# Pairing a minibinder with the strand edge of a DUF1735 protein

An exposed β-strand poses a particular chemical problem. Its backbone offers hydrogen bonds to almost any strand that can line up with it, so a selective partner must also fit the surrounding side chains. On this target, a DUF1735 domain-containing protein from Hymenobacter, those included aromatic rings, aliphatic groups and a lysine. All the structures below, and every gain, loss or tie, are computational estimates rather than measurements.

Target sequence, possibly one domain of the protein: MRTLFYSLRLAGLLAVAAGAVSSCLNPPDYSTTPSIDNAQLTSTRLGTGGARRDSMVVSVTYQDGNGDLGLSDADIAGPFASNPKNYFLQPQLKNATTGVFADFTTSTIPLGQYNGRYPRITADGTKEAPVKGTLQYGQAFLLGSPFRPGQEVRFVVSIQDRALNRSNVVTTNSIIIP

Starting binder, 65 residues: QSFIMELFLEEIEEEYPDIEIEYLSDNIVVVYFPDGKVVVFAFDDQGNDNYMILIDDDFDPSKLQ

Co-folded model of the target and the binder:
């Protein structure tokens, strides 16, 4: 119990510090189709002994001209019940023989396993307006599962707005699992 | 509210005592920092060890009328 909270505590503090550092004052130049850029993968080994985890954070910057990003709990309970996910995340591993990255799947980890939902920033019914910012996905992975030491991993990312427009696809840097 | 979220927010409040917290749901909170930054945390509602963070860089209050 304390070990799990220790891992979440450290990951949370790192994510808040990293996410809060930068602000850009440039005026927004938006399209109604969302776009993402600056895909980055970081990994930090946290904890001690058998509680050690790799805390991985995938970060992108986003823009959307009409601000229709995010899904609330009300959205997924109602009009978006058939489309409850708006964050598409796919790990890829480098084949050590060919040097080519391929989608990572196993018998228990299918395509789409890491897809998720980011929420609306504002309450339901708020007037739509241009938005820009940073979206981060954080997860702690047990050492050796699903990624093993020596594997080279990267992530492919895209997002979707409430009109179901998909963004461009971006790919993070890779890391070697220590 | 999830137990993981409560521990996470307690640690953030201890580290950043001047923040304001707004709960949008049992799993989603908005944190307002004193410098004007807004951060949204969306915790997994099934107990998985993952989360999403949204940081809005360009909120313009004059456009709210």
């Amino acid at each position: 119990m304390r070990t799990l909270f220790y891992s979440l505590r450290l990951a949370g503090l790192l994510a808040v510090a990293a996410g809060a550092v930068s602000s850009c004052l440039n005026p927004p130049d938006y399209s109604t189709t969302p776009s993402i850029d600056n895909a980055q993968l970081t990994s930090t080994r946290l904890g001690t002994g058998g509680a050690r985890r790799d805390s991985m954070v995938v970060s992108v910057t986003y823009q959307d001209g009409n601000g229709d990003l995010g899904l609330s709990d009300a959205d997924i309970a109602g009009p978006f019940a058939s489309n409850p996910k708006n964050y598409f995340l796919q790990p890829q591993l480098k084949n050590a023989t060919t040097g080519v990255f391929a989608d990572f799947t196993t018998s228990t980890i299918p395509l789409g396993q890491y897809n998720g939902r980011y929420p609306r920033i504002t309450a339901d019914g708020t007037k739509e307006a241009p938005v820009k910012g940073t979206l981060q996905y954080g997860q702690a992975f047990l050492l050796g599962s699903p990624f093993r030491p020596g594997q080279e991993v990267r992530f492919v990312v895209s997002i979707q707005d409430r009109a179901l427009n998909r963004s461009n696809v971006v790919t993070t840097n890779s890391i070697i699992i220590p | 509210q999830s137990f993981i979220m409560e521990l996470f927010l307690e640690e953030i409040e201890e580290e950043y005592p001047d923040i304001e917290i707004e709960y949008l749901s049992d799993n989603i909170v908005v944190v307002y920092f004193p410098d004007g930054k807004v951060v949204v945390f969306a915790f997994d509602d099934q107990g998985n060890d993952n989360y999403m963070i949204l940081i809005d860089d360009d909120f313009d209050p004059s456009k709210l009328q």

The binder's fourth strand and its flanking loops paired with target residues K132 to A140, while the face of its sheet covered target P119 and I121. Each new design was built from the working design, the best so far, and compared with it.

## The pairing strand and the loop before it

The D49→E design was predicted to bind worse than the starting binder. Binder D49 had made a backbone hydrogen bond with target A140, and the variant could not be placed reliably on the target. Glutamate keeps the charge and adds a methylene, so side-chain length or backbone preference may matter in this loop.

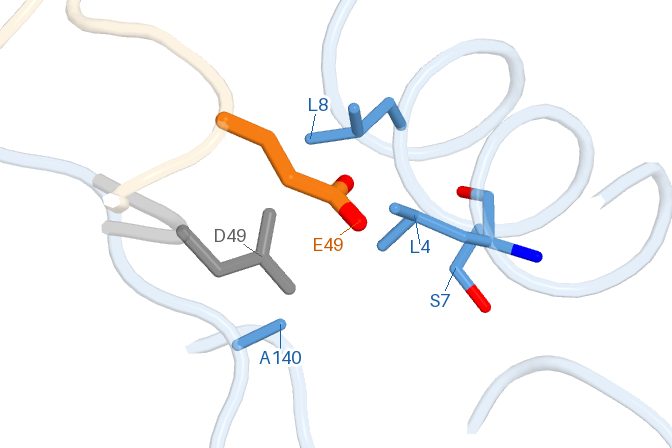
D49→E near target L4, L8 and A140, with the variant laid onto the earlier pose, the old side chain gray, the new one orange and target residues blue. Throughout, dashed lines are the polar contacts of just the one model drawn; the text goes by what most predictions agree on, which may be fewer bonds.

Following I53→V/I55→V, the complex showed about the same predicted binding, and the working design stayed. Both binder positions kept their backbone hydrogen bonds, to target Q136 and T134 respectively. V55 no longer packed against T134 and a few neighbouring contacts lapsed, while V53 reached target V16. Valine, like isoleucine, is β-branched and suits a strand, which probably preserved the pairing.

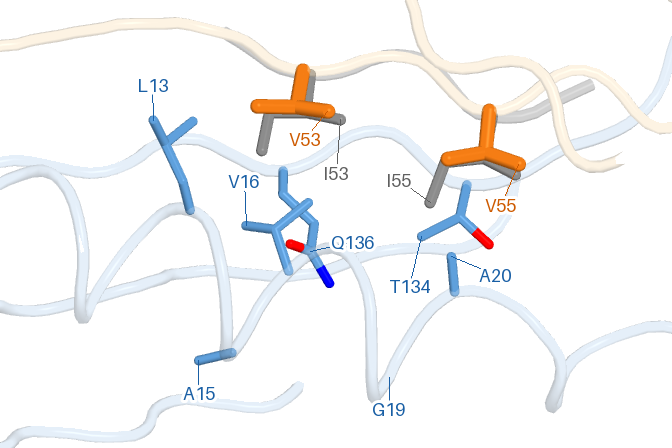
I53→V/I55→V with target V16, T134 and Q136.

On the next prediction, D49→S/D57→N would make binding weaker. These binder aspartates had bonded through their backbones to target A140 and K132, at opposite ends of the paired segment. The variant lost both negative charges and had no dependable pose, and neither substitution could be blamed alone.

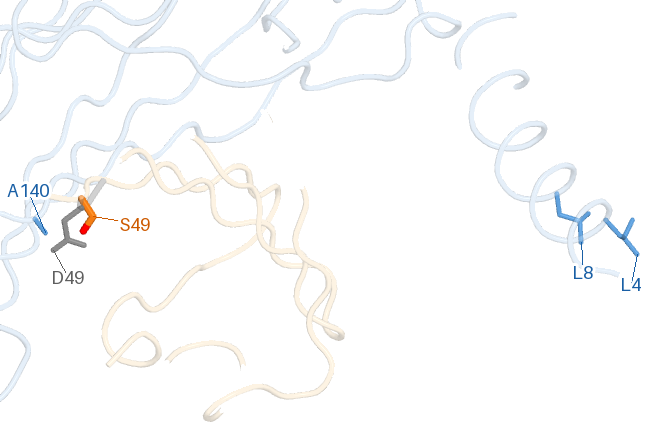
D49→S near target L4, L8 and A140.

The computed effect of Y16→D/D49→V was unfavorable. Binder Y16 had made no lasting target contact, whereas D49 had bonded to target A140. No trustworthy complex emerged. Valine may fit poorly in a loop shaped around aspartate, but replacing the tyrosine could also have disturbed the binder's fold.

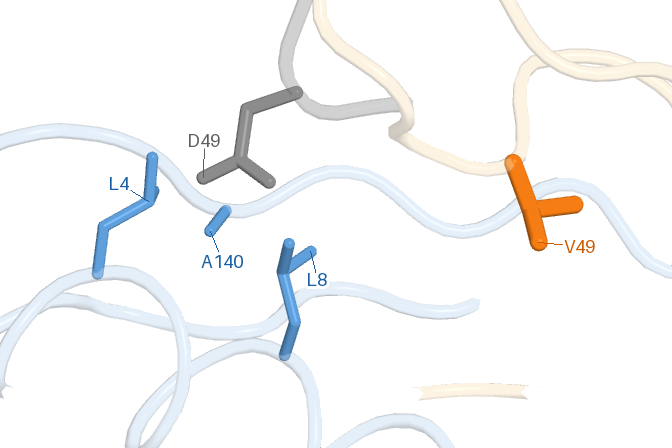
D49→V near target L4, L8 and A140, with the variant laid onto the earlier pose.

The modelled interaction suffered with N50→T/I55→Y. Binder N50 had rested against target Y137 and Q139, and I55 against T134, but the variant's placement was uncertain. Branching at position 50 or a bulky ring at 55 might each have upset the pairing.

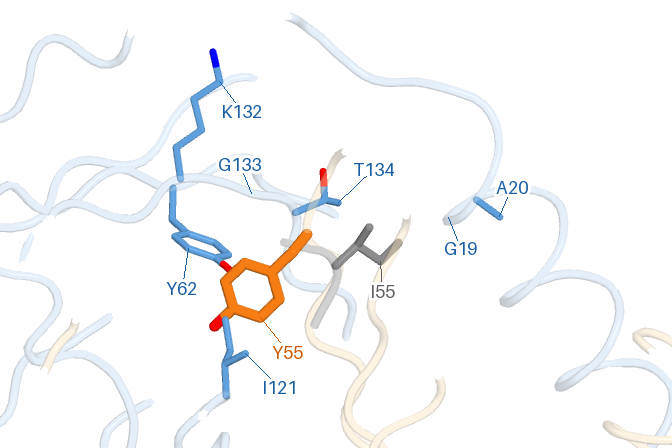
I55→Y near target Y62, I121 and K132 to T134, with the variant laid onto the earlier pose.

## The neighbouring strands and the hydrophobic patch

The K37→R design was judged roughly equivalent in predicted binding and was not kept. On the binder's third strand, lysine had only grazed target A20, and arginine only grazed A18 in a shifted pose. A swap that conserves charge at the margin plausibly had little to alter.

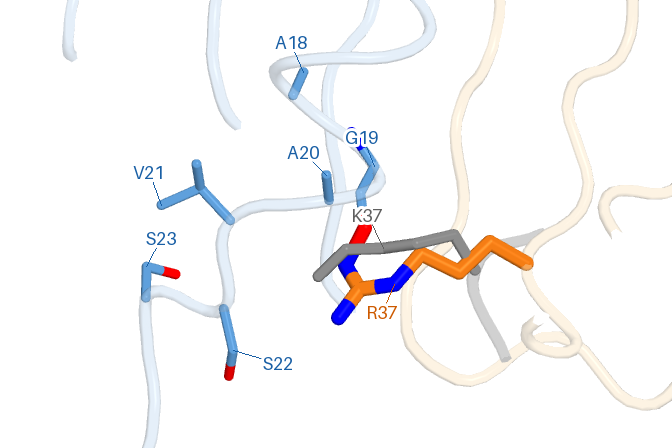
K37→R near target residues A18 to S23.

Following S25→A, computed binding was essentially unchanged, and so was the working design. Removing this hydroxyl from the binder's first strand ended a hydrogen bond to target D73, and binder D58 also came away from target K132. An exposed hydrogen bond competes with water, which may explain why this one was dispensable.

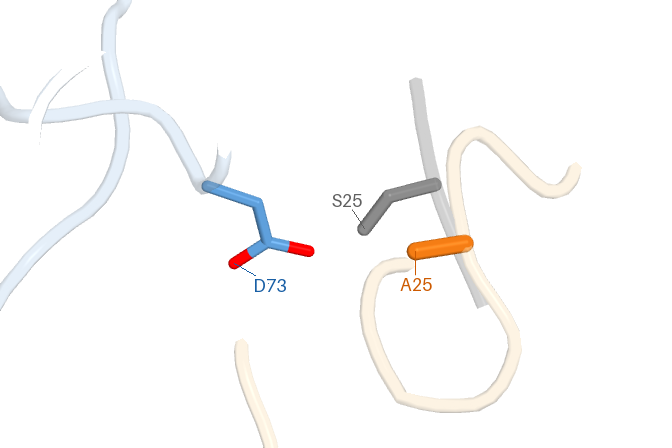
S25→A beside target D73.

K37→Q/L54→M was predicted to make binding much stronger, and it became the working design. Binder Q37 had no persistent target contact. On the pairing strand, L54 had packed against target Y62, Y118, I121 and L135, and M54 exchanged I121 for P119 while keeping the rest. Binder D57 also gained a salt bridge to target K132, although D58 lost its packing there.

Methionine is unbranched and flexible, and its polarizable sulfur sits well against aromatic rings, so it may have fitted this patch better. The loss of positive charge at position 37 could also have contributed, since neither substitution was tried alone.

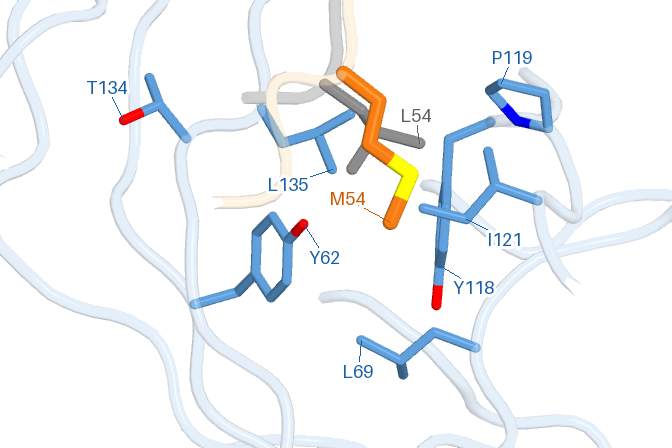
L54→M among target Y62, L69, Y118, P119, I121 and L135.

## The segment facing target Y137

On this new background, the computed effect of D49→E was strongly unfavorable. Binder D49 now only brushed target G138, Q139 and A140, yet the variant again lacked a reliable pose. Such light contacts did not explain so large a loss.

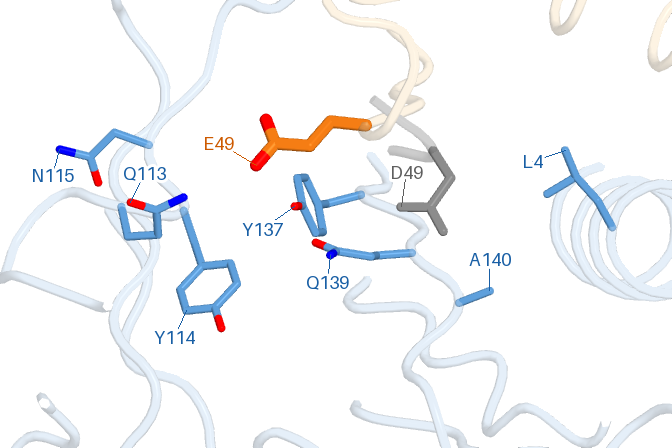
D49→E near target Y137, Q139 and A140, with the variant laid onto the earlier pose.

The predicted interaction suffered greatly with N50→I. The binder's asparagine had lain against target Y137 and Q139, and with isoleucine no convincing complex formed. Asparagine tolerates loop conformations that β-branched residues resist, a possible explanation that would also fit the earlier design containing threonine here.

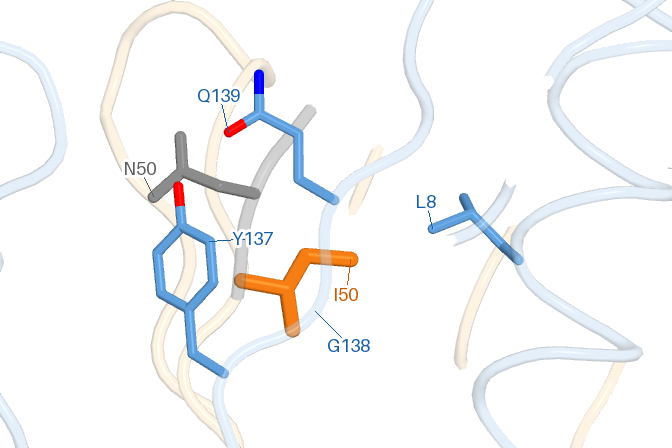
N50→I near target Y137, G138 and Q139, with the variant laid onto the earlier pose.

The M52→F/I53→Y design was judged far worse in predicted binding. Binder M52 had nestled among target Y87, Y118, L135 and Y137, while I53 bonded to the backbone of Q136. The variant could not be positioned with confidence. Rigid rings may have crowded the paired strands, though their separate effects were unknown.

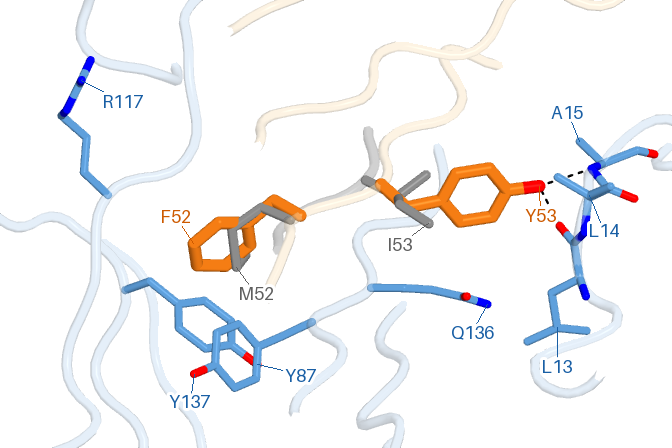
M52→F/I53→Y with target Y87, R117, Q136 and Y137.

## The strand's end and the C-terminal loop

Following D58→N, the complex showed improved predicted binding, and the substitution was carried forward. Binder D58 had by now been only loosely in touch with target K132, and N58 lightly met P130, V131 and K132. These contacts hardly accounted for the gain. Removing a charge from the binder's acidic run at positions 56 to 58 may have eased repulsion within it.

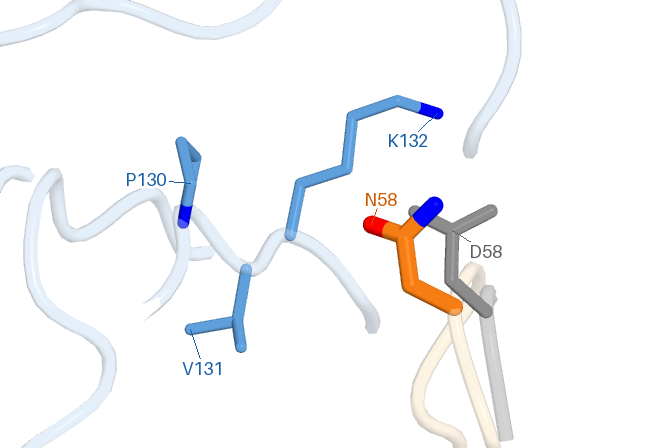
D58→N beside target P130, V131 and K132.

On the next prediction, D56→F/L64→V would make binding stronger, and this became the working design. Binder position 56 packed against target I121 both before and after, but phenylalanine offered that aliphatic side chain a nonpolar partner in place of a carboxylate, which is costly to bury. Binder L64 had skimmed I121 and target A123, whereas V64 packed against I121.

Elsewhere, binder V40, D49 and M54 gained packing with target P119, A140 and L69 respectively, while binder F8 and K63 lost contacts. Better nonpolar cover of I121 was a reasonable explanation, to which either substitution could have contributed.

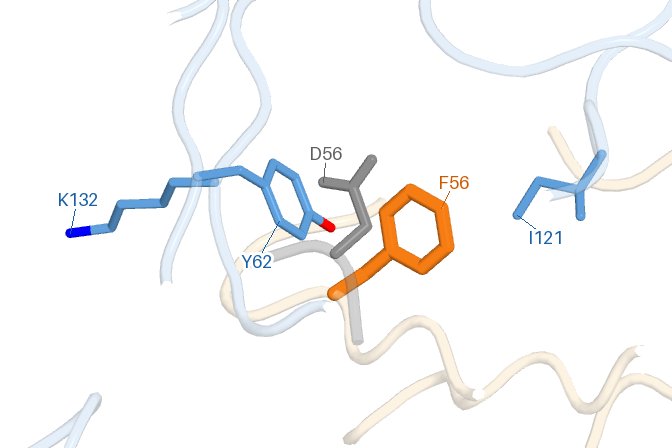
D56→F near target Y62, I121 and K132, with the old binder laid onto the new pose.

## The sheet face, helix and loop

The computed effect of I4→F/V40→G was unfavorable. Position 4, in the binder's helix, had no stable target contact with either side chain. Binder V40 had covered target P119 and I121, and glycine held neither. The pose moved, binder I28 switched from P119 to I121, and binder D44 formed a salt bridge with target R117. The new contacts apparently did not compensate, perhaps because glycine both removes packing surface and destabilizes a strand.

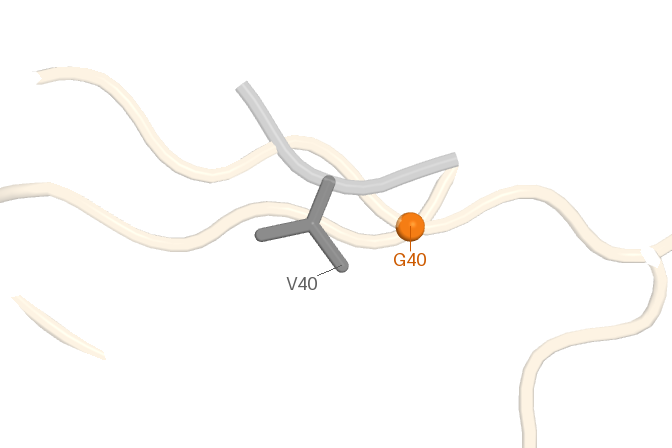
V40→G, with the old binder laid onto the new pose and no target residue near enough to draw.

The modelled interaction also suffered with V40→G/D49→E. Binder G40 scarcely reached target I121, and in the altered pose binder F59, V64 and Q65 lost contacts with I121 or T122. Where binder D49 had packed against target A140, E49 made a backbone hydrogen bond to it, so glutamate did not always prevent pairing. Both designs with G40 lost ground, which suggested a role for valine without isolating it.

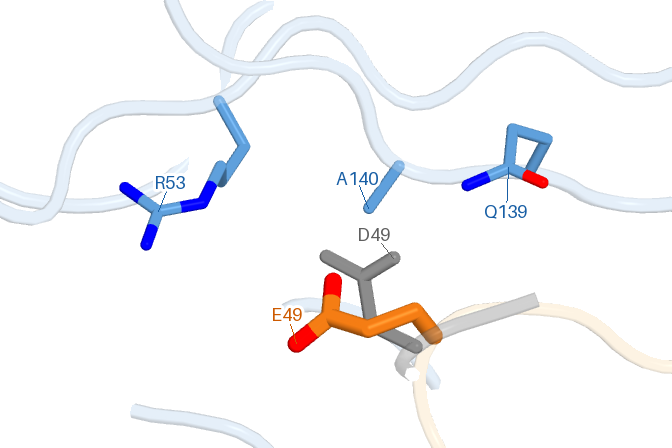
D49→E near target R53, Q139 and A140.

The E15→V/D49→L design was judged far worse in predicted binding. Binder E15, in the helix, had no consistent target contact at this stage, while D49 lay against target A140. The variant gave no credible pose. Leucine resembles aspartate in shape but lacks its polarity, which the loop may need, although the helix substitution could share the blame.

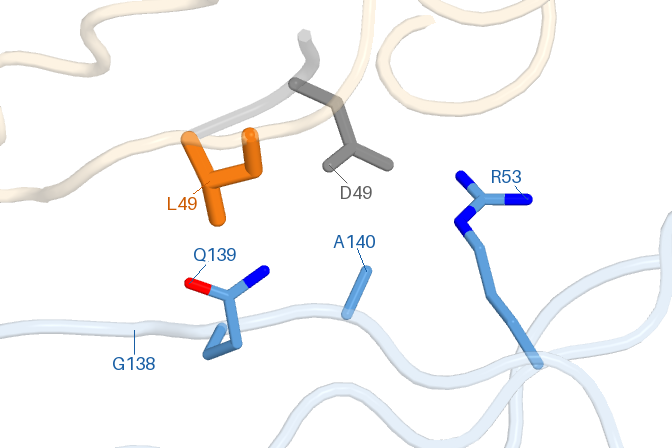
D49→L near target R53, G138, Q139 and A140.

## What this target wants from a binder

The best design carried K37→Q, L54→M, D56→F, D58→N and L64→V. It had a confidently modelled interface and was predicted to bind far better than the starting binder.

Final binder: QSFIMELFLEEIEEEYPDIEIEYLSDNIVVVYFPDGQVVVFAFDDQGNDNYMIMIFDNFDPSKVQ

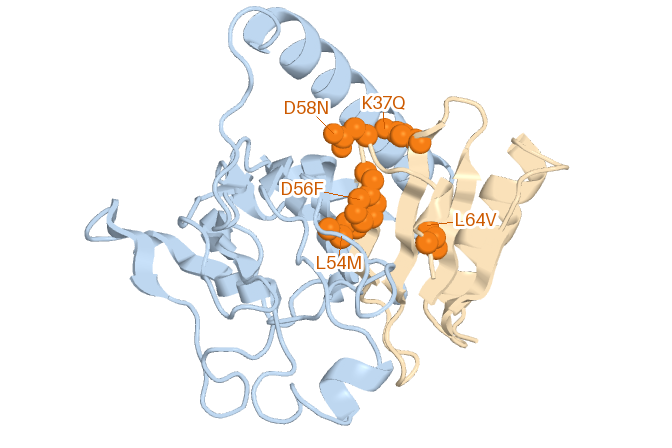
The whole final complex, with the target pale blue, the binder pale orange and the side chains that differ from the start as orange spheres.

The predictions favor a binder whose backbone at positions 51, 53, 55 and 57 pairs with target G138, Q136, T134 and K132. Isoleucine or valine served at binder positions 53 and 55, while flexible methionines at 52 and 54 met the hydrophobic patch around target Y118 and L135. They also favor nonpolar cover for target P119 and I121, supplied by binder L24, I28, V40, A42, F56, F59 and V64, and asparagine over aspartate at binder position 58.

In the binder loop before the pairing strand, the predictions favor keeping D49 and N50, since every design that replaced either fared worse. They also argue against glycine at binder position 40 and aromatic rings at 52, 53 or 55, although those were tested only in combinations. The binder's peripheral hydrogen bond to target D73 appeared optional.